Researcher: We have a DUF4176 domain-containing protein from Pseudoscardovia radai as the target and a 78-residue minibinder as the first reference. Here are the two sequences.
Target: MSSDEQIILPLGSIVHVKGGTEEQRLMIVARGSLTEVDGTTGYFDYAAVSCPEGLVDASQMLFFNREDVKDVVFVGFRDAREQFFAEHYDQVVSATPYPKLHVTREDSHE
Starting binder: SRELRRLREEVERSFRRMREAVRRAPSSKKIILRLGPDGGVSVADDVSNFGKVTKEEALEYLDALEEAFLEILDELEQ

A model of the two together, with the target as the first chain:
Amino acid sequence: MSSDEQIILPLGSIVHVKGGTEEQRLMIVARGSLTEVDGTTGYFDYAAVSCPEGLVDASQMLFFNREDVKDVVFVGFRDAREQFFAEHYDQVVSATPYPKLHVTREDSHE
Amino acid sequence: SRELRRLREEVERSFRRMREAVRRAPSSKKIILRLGPDGGVSVADDVSNFGKVTKEEALEYLDALEEAFLEILDELEQ
Repeated sequence: MSSDEQIILPLGSIVHVKGGTEEQRLMIVARGSLTEVDGTTGYFDYAAVSCPEGLVDASQMLFFNREDVKDVVFVGFRDAREQFFAEHYDQVVSATPYPKLHVTREDSHE
Repeated sequence: SRELRRLREEVERSFRRMREAVRRAPSSKKIILRLGPDGGVSVADDVSNFGKVTKEEALEYLDALEEAFLEILDELEQ
């Protein structure tokens, strides 16, 4: 069984997320963002905005991780610098004192 | 090698720019960090449930990230 092969996607990639509808397309605009959830400061792999709305305001940014991606609609621009970042992303973020945060996806009563 | 030294300079420049942007941001604003070799900091207004990090936390994170990137470059130059 191959290991988790999902390399971090380049900026501008468009994805569907698990638990979202087919109409909800998200464009990745940041990777490894430091944020706070319920008193814990940590990072998510991705921050994204809705397509085609774009960044209307920061409260509409969605944070999630590679494991939350359902499928990839469009792969963004990748040059040598982007490739270097992607190849070392996990090593770099794991070296920080901040934990990876995780999306809670379980349906309670819906 | 020459390409690795250029990349090192780009990493150092990018993190310097990111730290400067964090320092300039209003202290009561949320800070969202965009990671990449060319850097960038987005300052979020106070309407999000995410991105509530202090400048101290943001600077600590940037320092740790830069240190890790530079260590990788050191290893590649060996």
Where do they meet?

Modeller: On the target, the site joins a helix (R81 to V93, with F84, F85 and V92 exposed), a strand running from V29 to E36, and loops around M61 and Y98. The binder lays strand 1 and the loop after it near the target's strand, and covers the target's helix and Y98 loop with its helix 2. Its helix 1 adds E10, which pairs with the target's R81. Every structure and every binding effect we discuss is a computer prediction, not a laboratory measurement.

Researcher: The first mutant combines N49->K, in a loop, with A64->L and L65->E on helix 2. How does it fare?

Modeller: It underperforms the reference in silico by a wide margin, so the reference stays. In the reference, the binder's A64 touches T96 and its L65 sits against V92, V93 and T96 of the target; N49 is only near E36. The mutant has no dependable predicted pose, so its new contacts can't be read. A charged E65 probably suits that greasy patch poorly, but the three substitutions can't be separated.

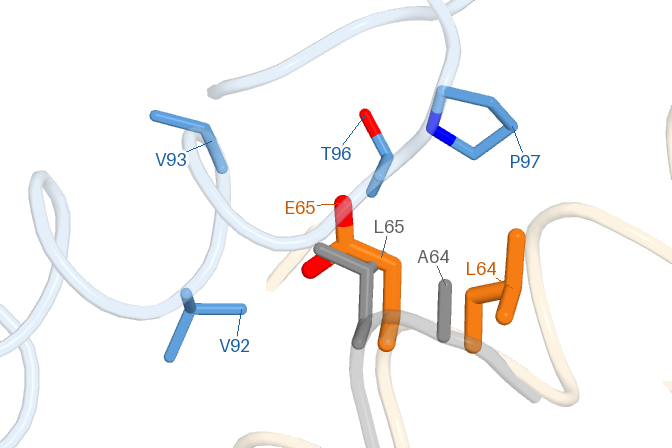
L65->E and A64->L on the binder, near target residues V92, V93, T96 and P97 (old side chains gray, new ones orange, target residues blue). Here and below, any dashes link polar atoms that lie close in one sampled model; a bond that most other predictions lack is treated as absent in the text.

Researcher: What about F50->S, in the loop before helix 2?

Modeller: There is no real predicted change, and the reference is kept. F50 lies against the target's V37, F44 and F63, while S50 has no lasting contact. Losing that much aromatic surface might be expected to cost something; the contacts don't explain why it doesn't.

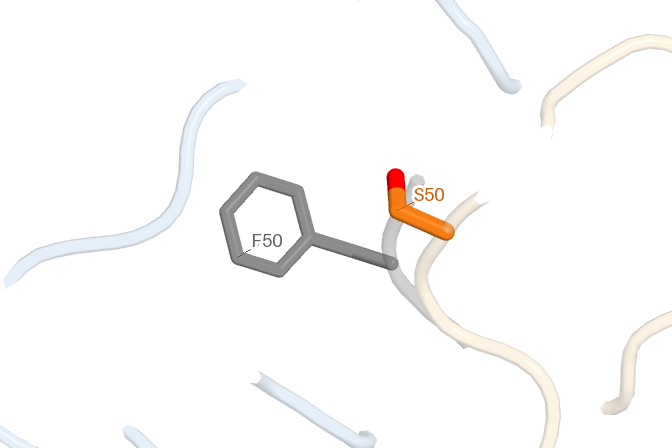
F50->S, with the old binder laid onto the new pose; no target residue is close enough to be drawn.

Researcher: Now L33->K, on strand 1.

Modeller: A large predicted loss; the reference stands. L33 uses its backbone to hydrogen-bond the target's S33. With K33 the predicted pose is unreliable. A backbone bond doesn't depend directly on the side chain, so the contacts alone don't say why lysine costs so much.

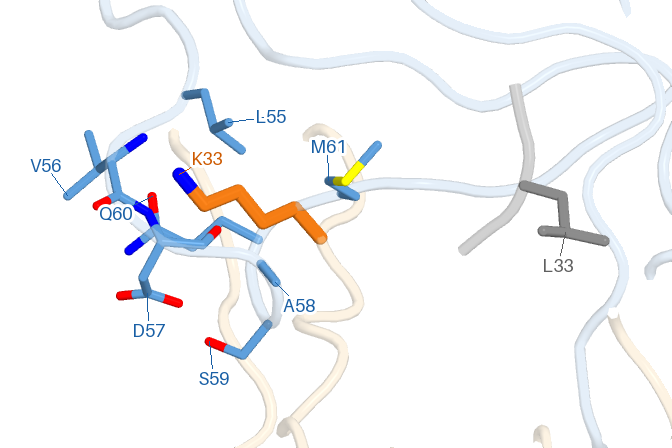
L33->K laid onto the earlier design's pose, near target residues L55 to M61.

Researcher: The following mutant carries L35->A in the loop after strand 1, K52->F in the loop before helix 2, and A68->M on helix 2.

Modeller: It falls far behind the reference in silico and is dropped. The binder's L35 bonds backbone to backbone with R31 and rests on G32 and F85, A68 sits against V92, and K52 is merely close to T35 and E36. No trustworthy pose emerges for the mutant. Alanine offers less greasy surface than leucine, which may contribute, but nothing here isolates it.

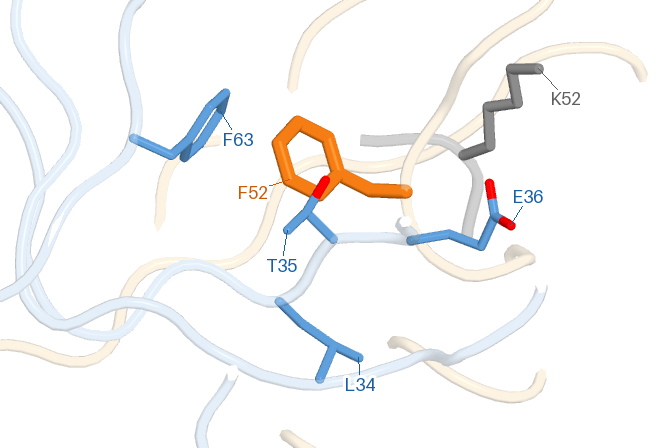
K52->F laid onto the earlier design's pose, near target residues L34, T35, E36 and F63.

Researcher: And L33->V, L35->K and P37->L together, along strand 1 and its loop?

Modeller: The trio underperforms the reference, which is retained. The binder shifts on the target: V33 and K35 lose their predecessors' contacts, with K35 just grazing T104, and F50 leaves F63. L37 swaps R81 and F85 for V17, F64, D68 and V103. The new greasy contacts don't make up for the old site in the prediction, though no single substitution can be blamed.

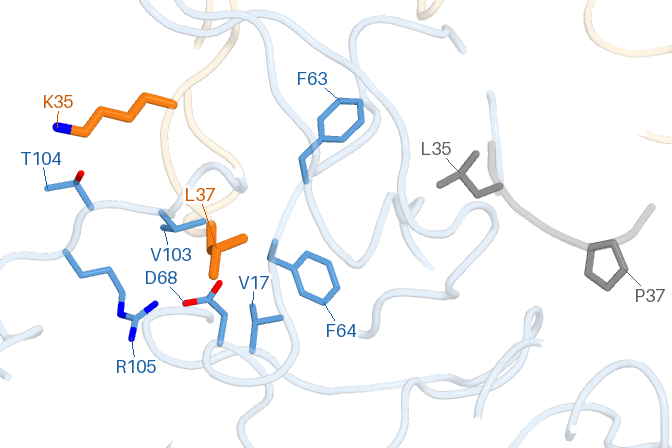
P37->L and L35->K, with the old binder laid onto the new pose, near target residues V17, F64, D68, V103 and T104.

Researcher: Take L35->S by itself, then.

Modeller: That is a predicted loss too, and the reference is unchanged. The pose moves, and S35 keeps none of L35's contacts with R31, G32 and F85. Serine is small and polar, so it likely makes a poor substitute for leucine beside F85.

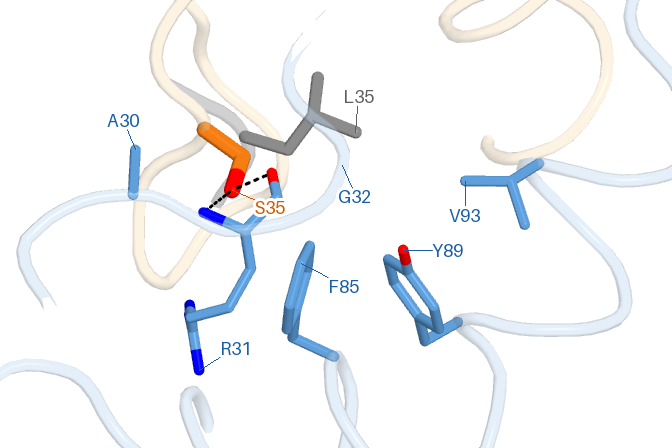
L35->S on the binder, near target residues R31, G32 and F85.

Researcher: D38->N, a little further along that loop?

Modeller: It performs on a par with the reference, which stays in place. D38 only just reaches the target's R81, and N38 has no steady contact. Removing the negative charge probably matters little because the original contact is so slight.

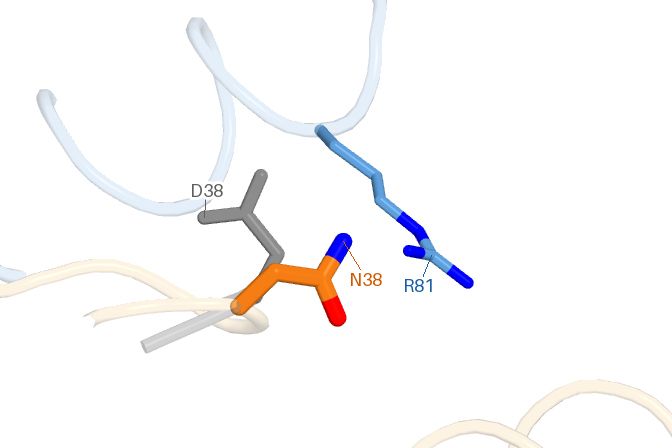
D38->N on the binder, near target residue R81.

Researcher: The next mutant joins L33->R, G36->E and Y61->F: strand 1, the loop and helix 2.

Modeller: In silico it does far worse than the reference, so nothing is carried forward. The binder's Y61 hydrogen-bonds the backbone of G32 through its side chain and lies against L34, T96 and Y98; G36 sits close to F85. The mutant's pose is too uncertain to read. Phenylalanine lacks tyrosine's hydroxyl and can't make that side-chain bond, a possible factor among three.

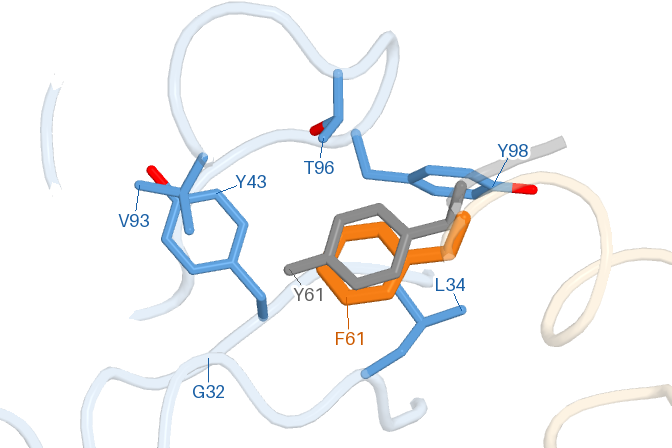
Y61->F on the binder, near target residues G32, L34, T96 and Y98.

Researcher: How about R34->S on strand 1 with V43->L and A44->V on strand 2?

Modeller: This mutant outperforms the reference by a large predicted margin and becomes the new reference. S34 still touches the target's A30, as R34 does, and its side chain adds a hydrogen bond to the backbone of R31. V44 gains contact with A58, while L43 touches nothing steadily. Elsewhere, P37 picks up a backbone bond to R81 and contact with E82. Replacing arginine also takes a positive charge away from near R31, which may help, but the credit belongs to the set.

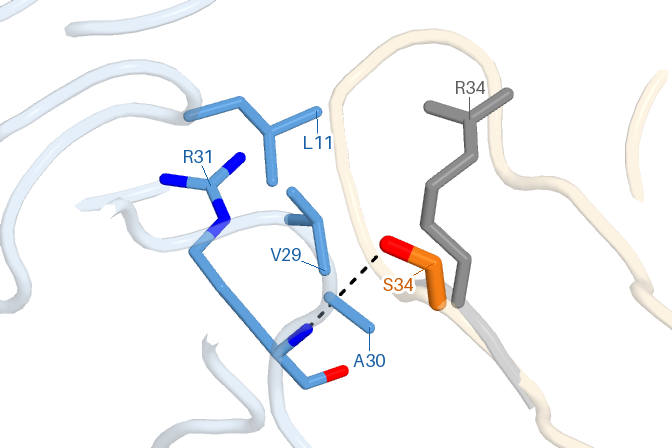
R34->S on the binder, near target residues A30 and R31.

Researcher: On that new reference, Y61->L?

Modeller: It brings a large predicted loss, and the reference holds. The prediction no longer places the binder reliably. Leucine is greasy but has no hydroxyl, so it can't replace Y61's side-chain bond to the backbone of G32, the likeliest reason given the contacts.

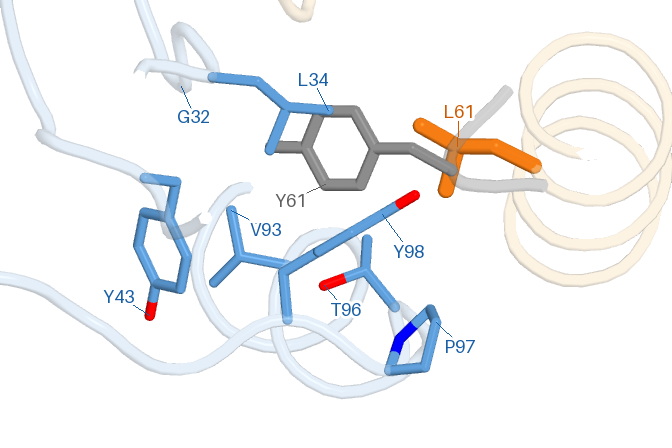
Y61->L on the binder, near target residues G32, L34, T96 and Y98.

Researcher: G36->F puts a large ring in the loop. What happens?

Modeller: The mutant is predicted to bind less well, so the reference remains. F36 does settle against the target's F84 and F85, and the binder's I32 reaches F63. Yet S34 loses A30, L35 loses its backbone bond to R31, and L76 leaves F84. The bulk probably disturbs its neighbours more than its own contacts repay.

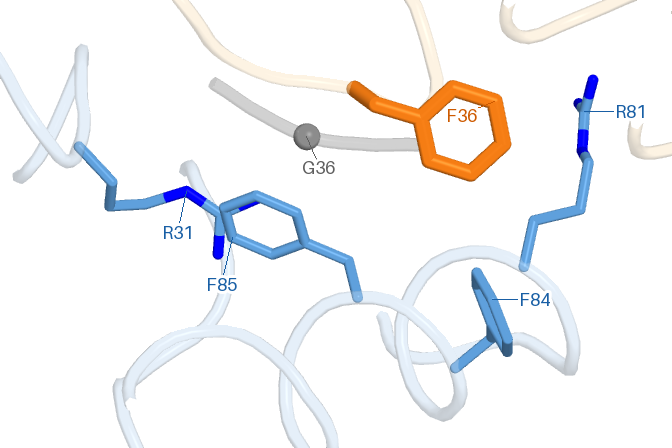
G36->F on the binder, near target residues R31, F84 and F85.

Researcher: Back to strand 1, with L33->H.

Modeller: The reference is well ahead in silico and stays. H33 keeps the backbone bond to the target's S33 and even gains L34, while L35 loses its contact with R31. Those changes look too small to account for so large a drop, and the contacts leave it unexplained.

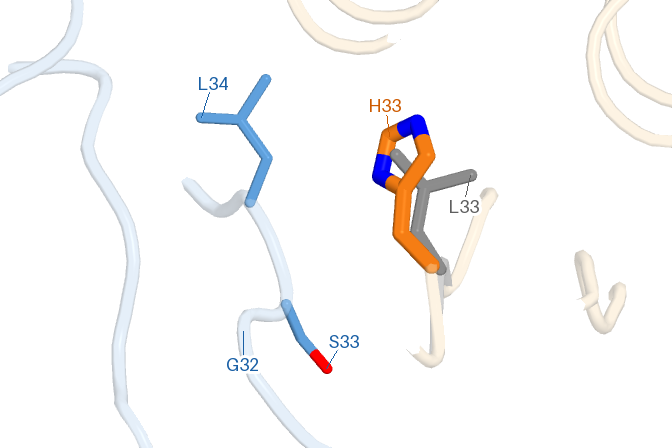
L33->H on the binder, near target residues S33 and L34.

Researcher: E10->A, on helix 1?

Modeller: A heavy predicted loss, with the reference kept. E10 forms a salt bridge with the target's R81; A10 has no steady contact. Backbone bonds from L35 to R31, P37 to R81 and G51 to T35 vanish as well, despite new contacts elsewhere. Alanine has no charge to offer R81, which probably accounts for part of the loss.

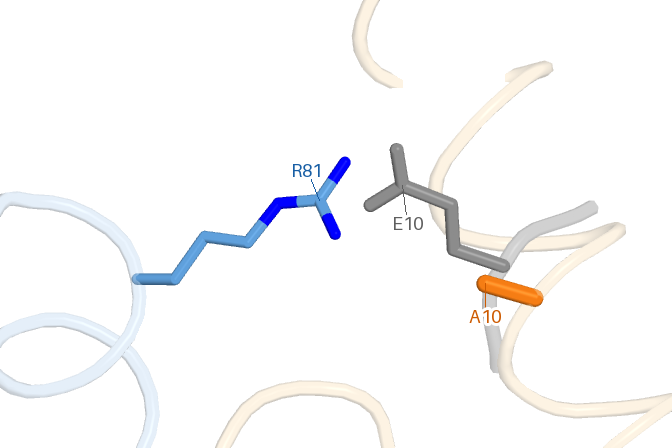
E10->A on the binder, near target residue R81.

Researcher: F69->L, on helix 2, stays greasy. Is that enough?

Modeller: No; it trails the reference by a wide predicted margin and is not adopted. F69 rests on the target's F85 and V92, whereas L69 keeps only V92. I32 also trades M61 for F63, and L35 loses its contact with R31. Leucine has no aromatic ring to set against F85, which may be why it falls short.

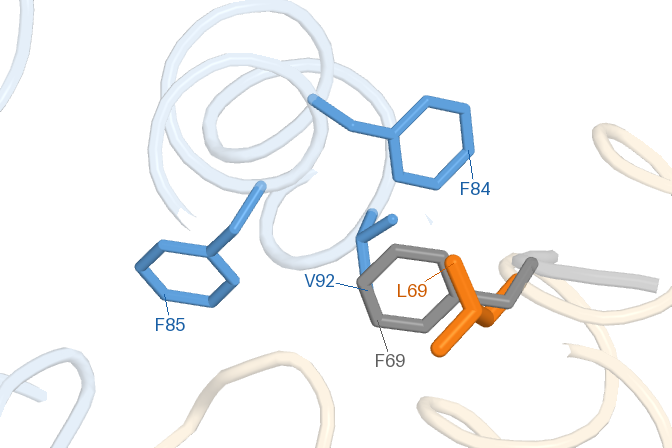
F69->L on the binder, near target residues F84, F85 and V92.

Researcher: And S42->F, on strand 2?

Modeller: A clear predicted gain, making this mutant the new reference. S42 has no steady contact; F42 lies against the target's V29. G51 loses a backbone bond with E36. Exchanging a small polar side chain for a greasy one beside valine plausibly outweighs that loss.

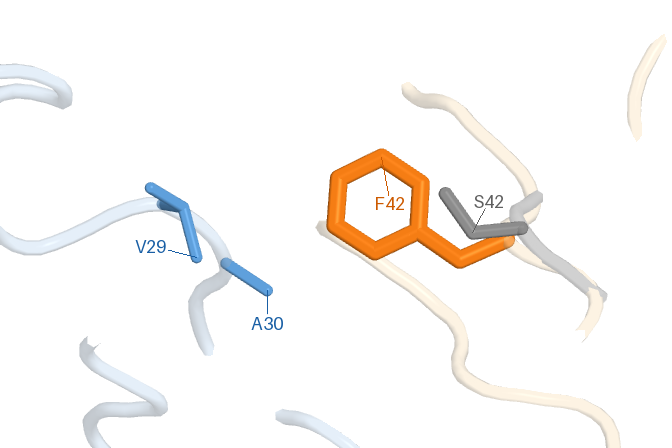
S42->F on the binder, near target residues V29 and A30.

Researcher: With F42 in place, what does G36->V do?

Modeller: It underperforms the reference badly in silico, so the reference is kept. V36 reaches the target's L11, and G51 recovers its bond with E36. However, S34 loses its side-chain bond to the backbone of R31, and P37 loses both its backbone bond to R81 and its contact with E82. As with phenylalanine here, an added side chain seems to upset the neighbouring contacts.

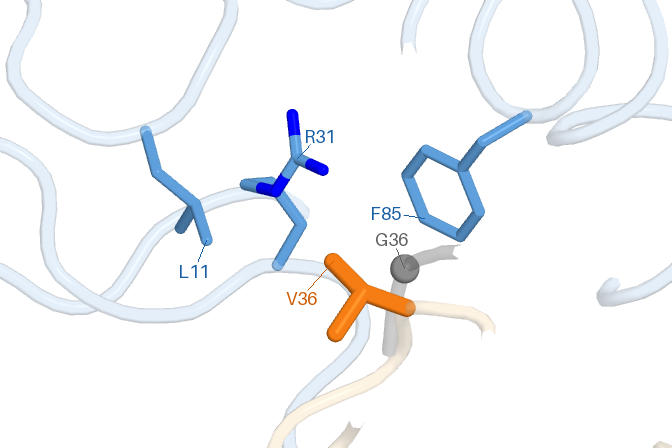
G36->V on the binder, near target residues L11, R31 and F85.

Researcher: Which design stands as the overall best?

Modeller: The one carrying R34->S, S42->F, V43->L and A44->V, predicted to be far better than the starting binder.
Best design: SRELRRLREEVERSFRRMREAVRRAPSSKKIILSLGPDGGVFLVDDVSNFGKVTKEEALEYLDALEEAFLEILDELEQ

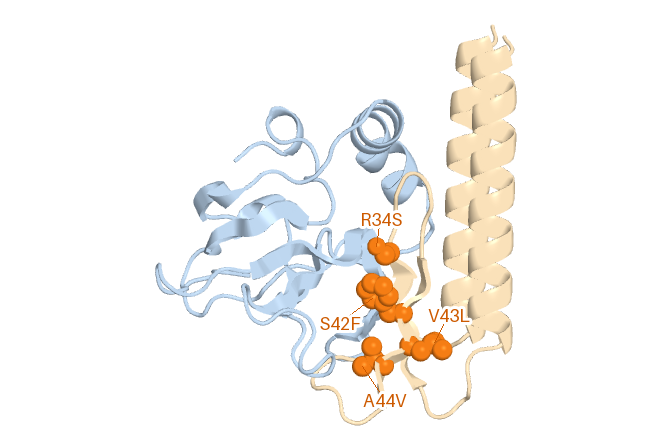
The whole final complex, with the target pale blue, the binder pale orange and the side chains that differ from the start as orange spheres.

Researcher: So what does this target want from a binder?

Modeller: The predictions favor a greasy helix 2 face against the target's F84, F85, V92 and T96, with an aromatic F69; leucine there is a poor stand-in. Y61 should stay tyrosine, since leucine alone costs a lot and phenylalanine fails in a combination. On helix 1, keep an acidic E10 for R81.

Along strand 1, keep L33: lysine and histidine each do badly alone, for reasons the contacts don't show. Keep L35 greasy too, as serine alone loses ground, and leave G36 without a side chain. A small polar S34 suits the stretch beside A30 and R31, and V44 gains contact with A58, though their benefit is only known together with L43. F42 earns its place alone, against V29.

F50 and D38 look more forgiving, at least for the one substitution tried at each. What to avoid is charge in the greasy patches, bulk at G36, and judging a mutant by its new contacts alone: several gain some and are still predicted to bind less well.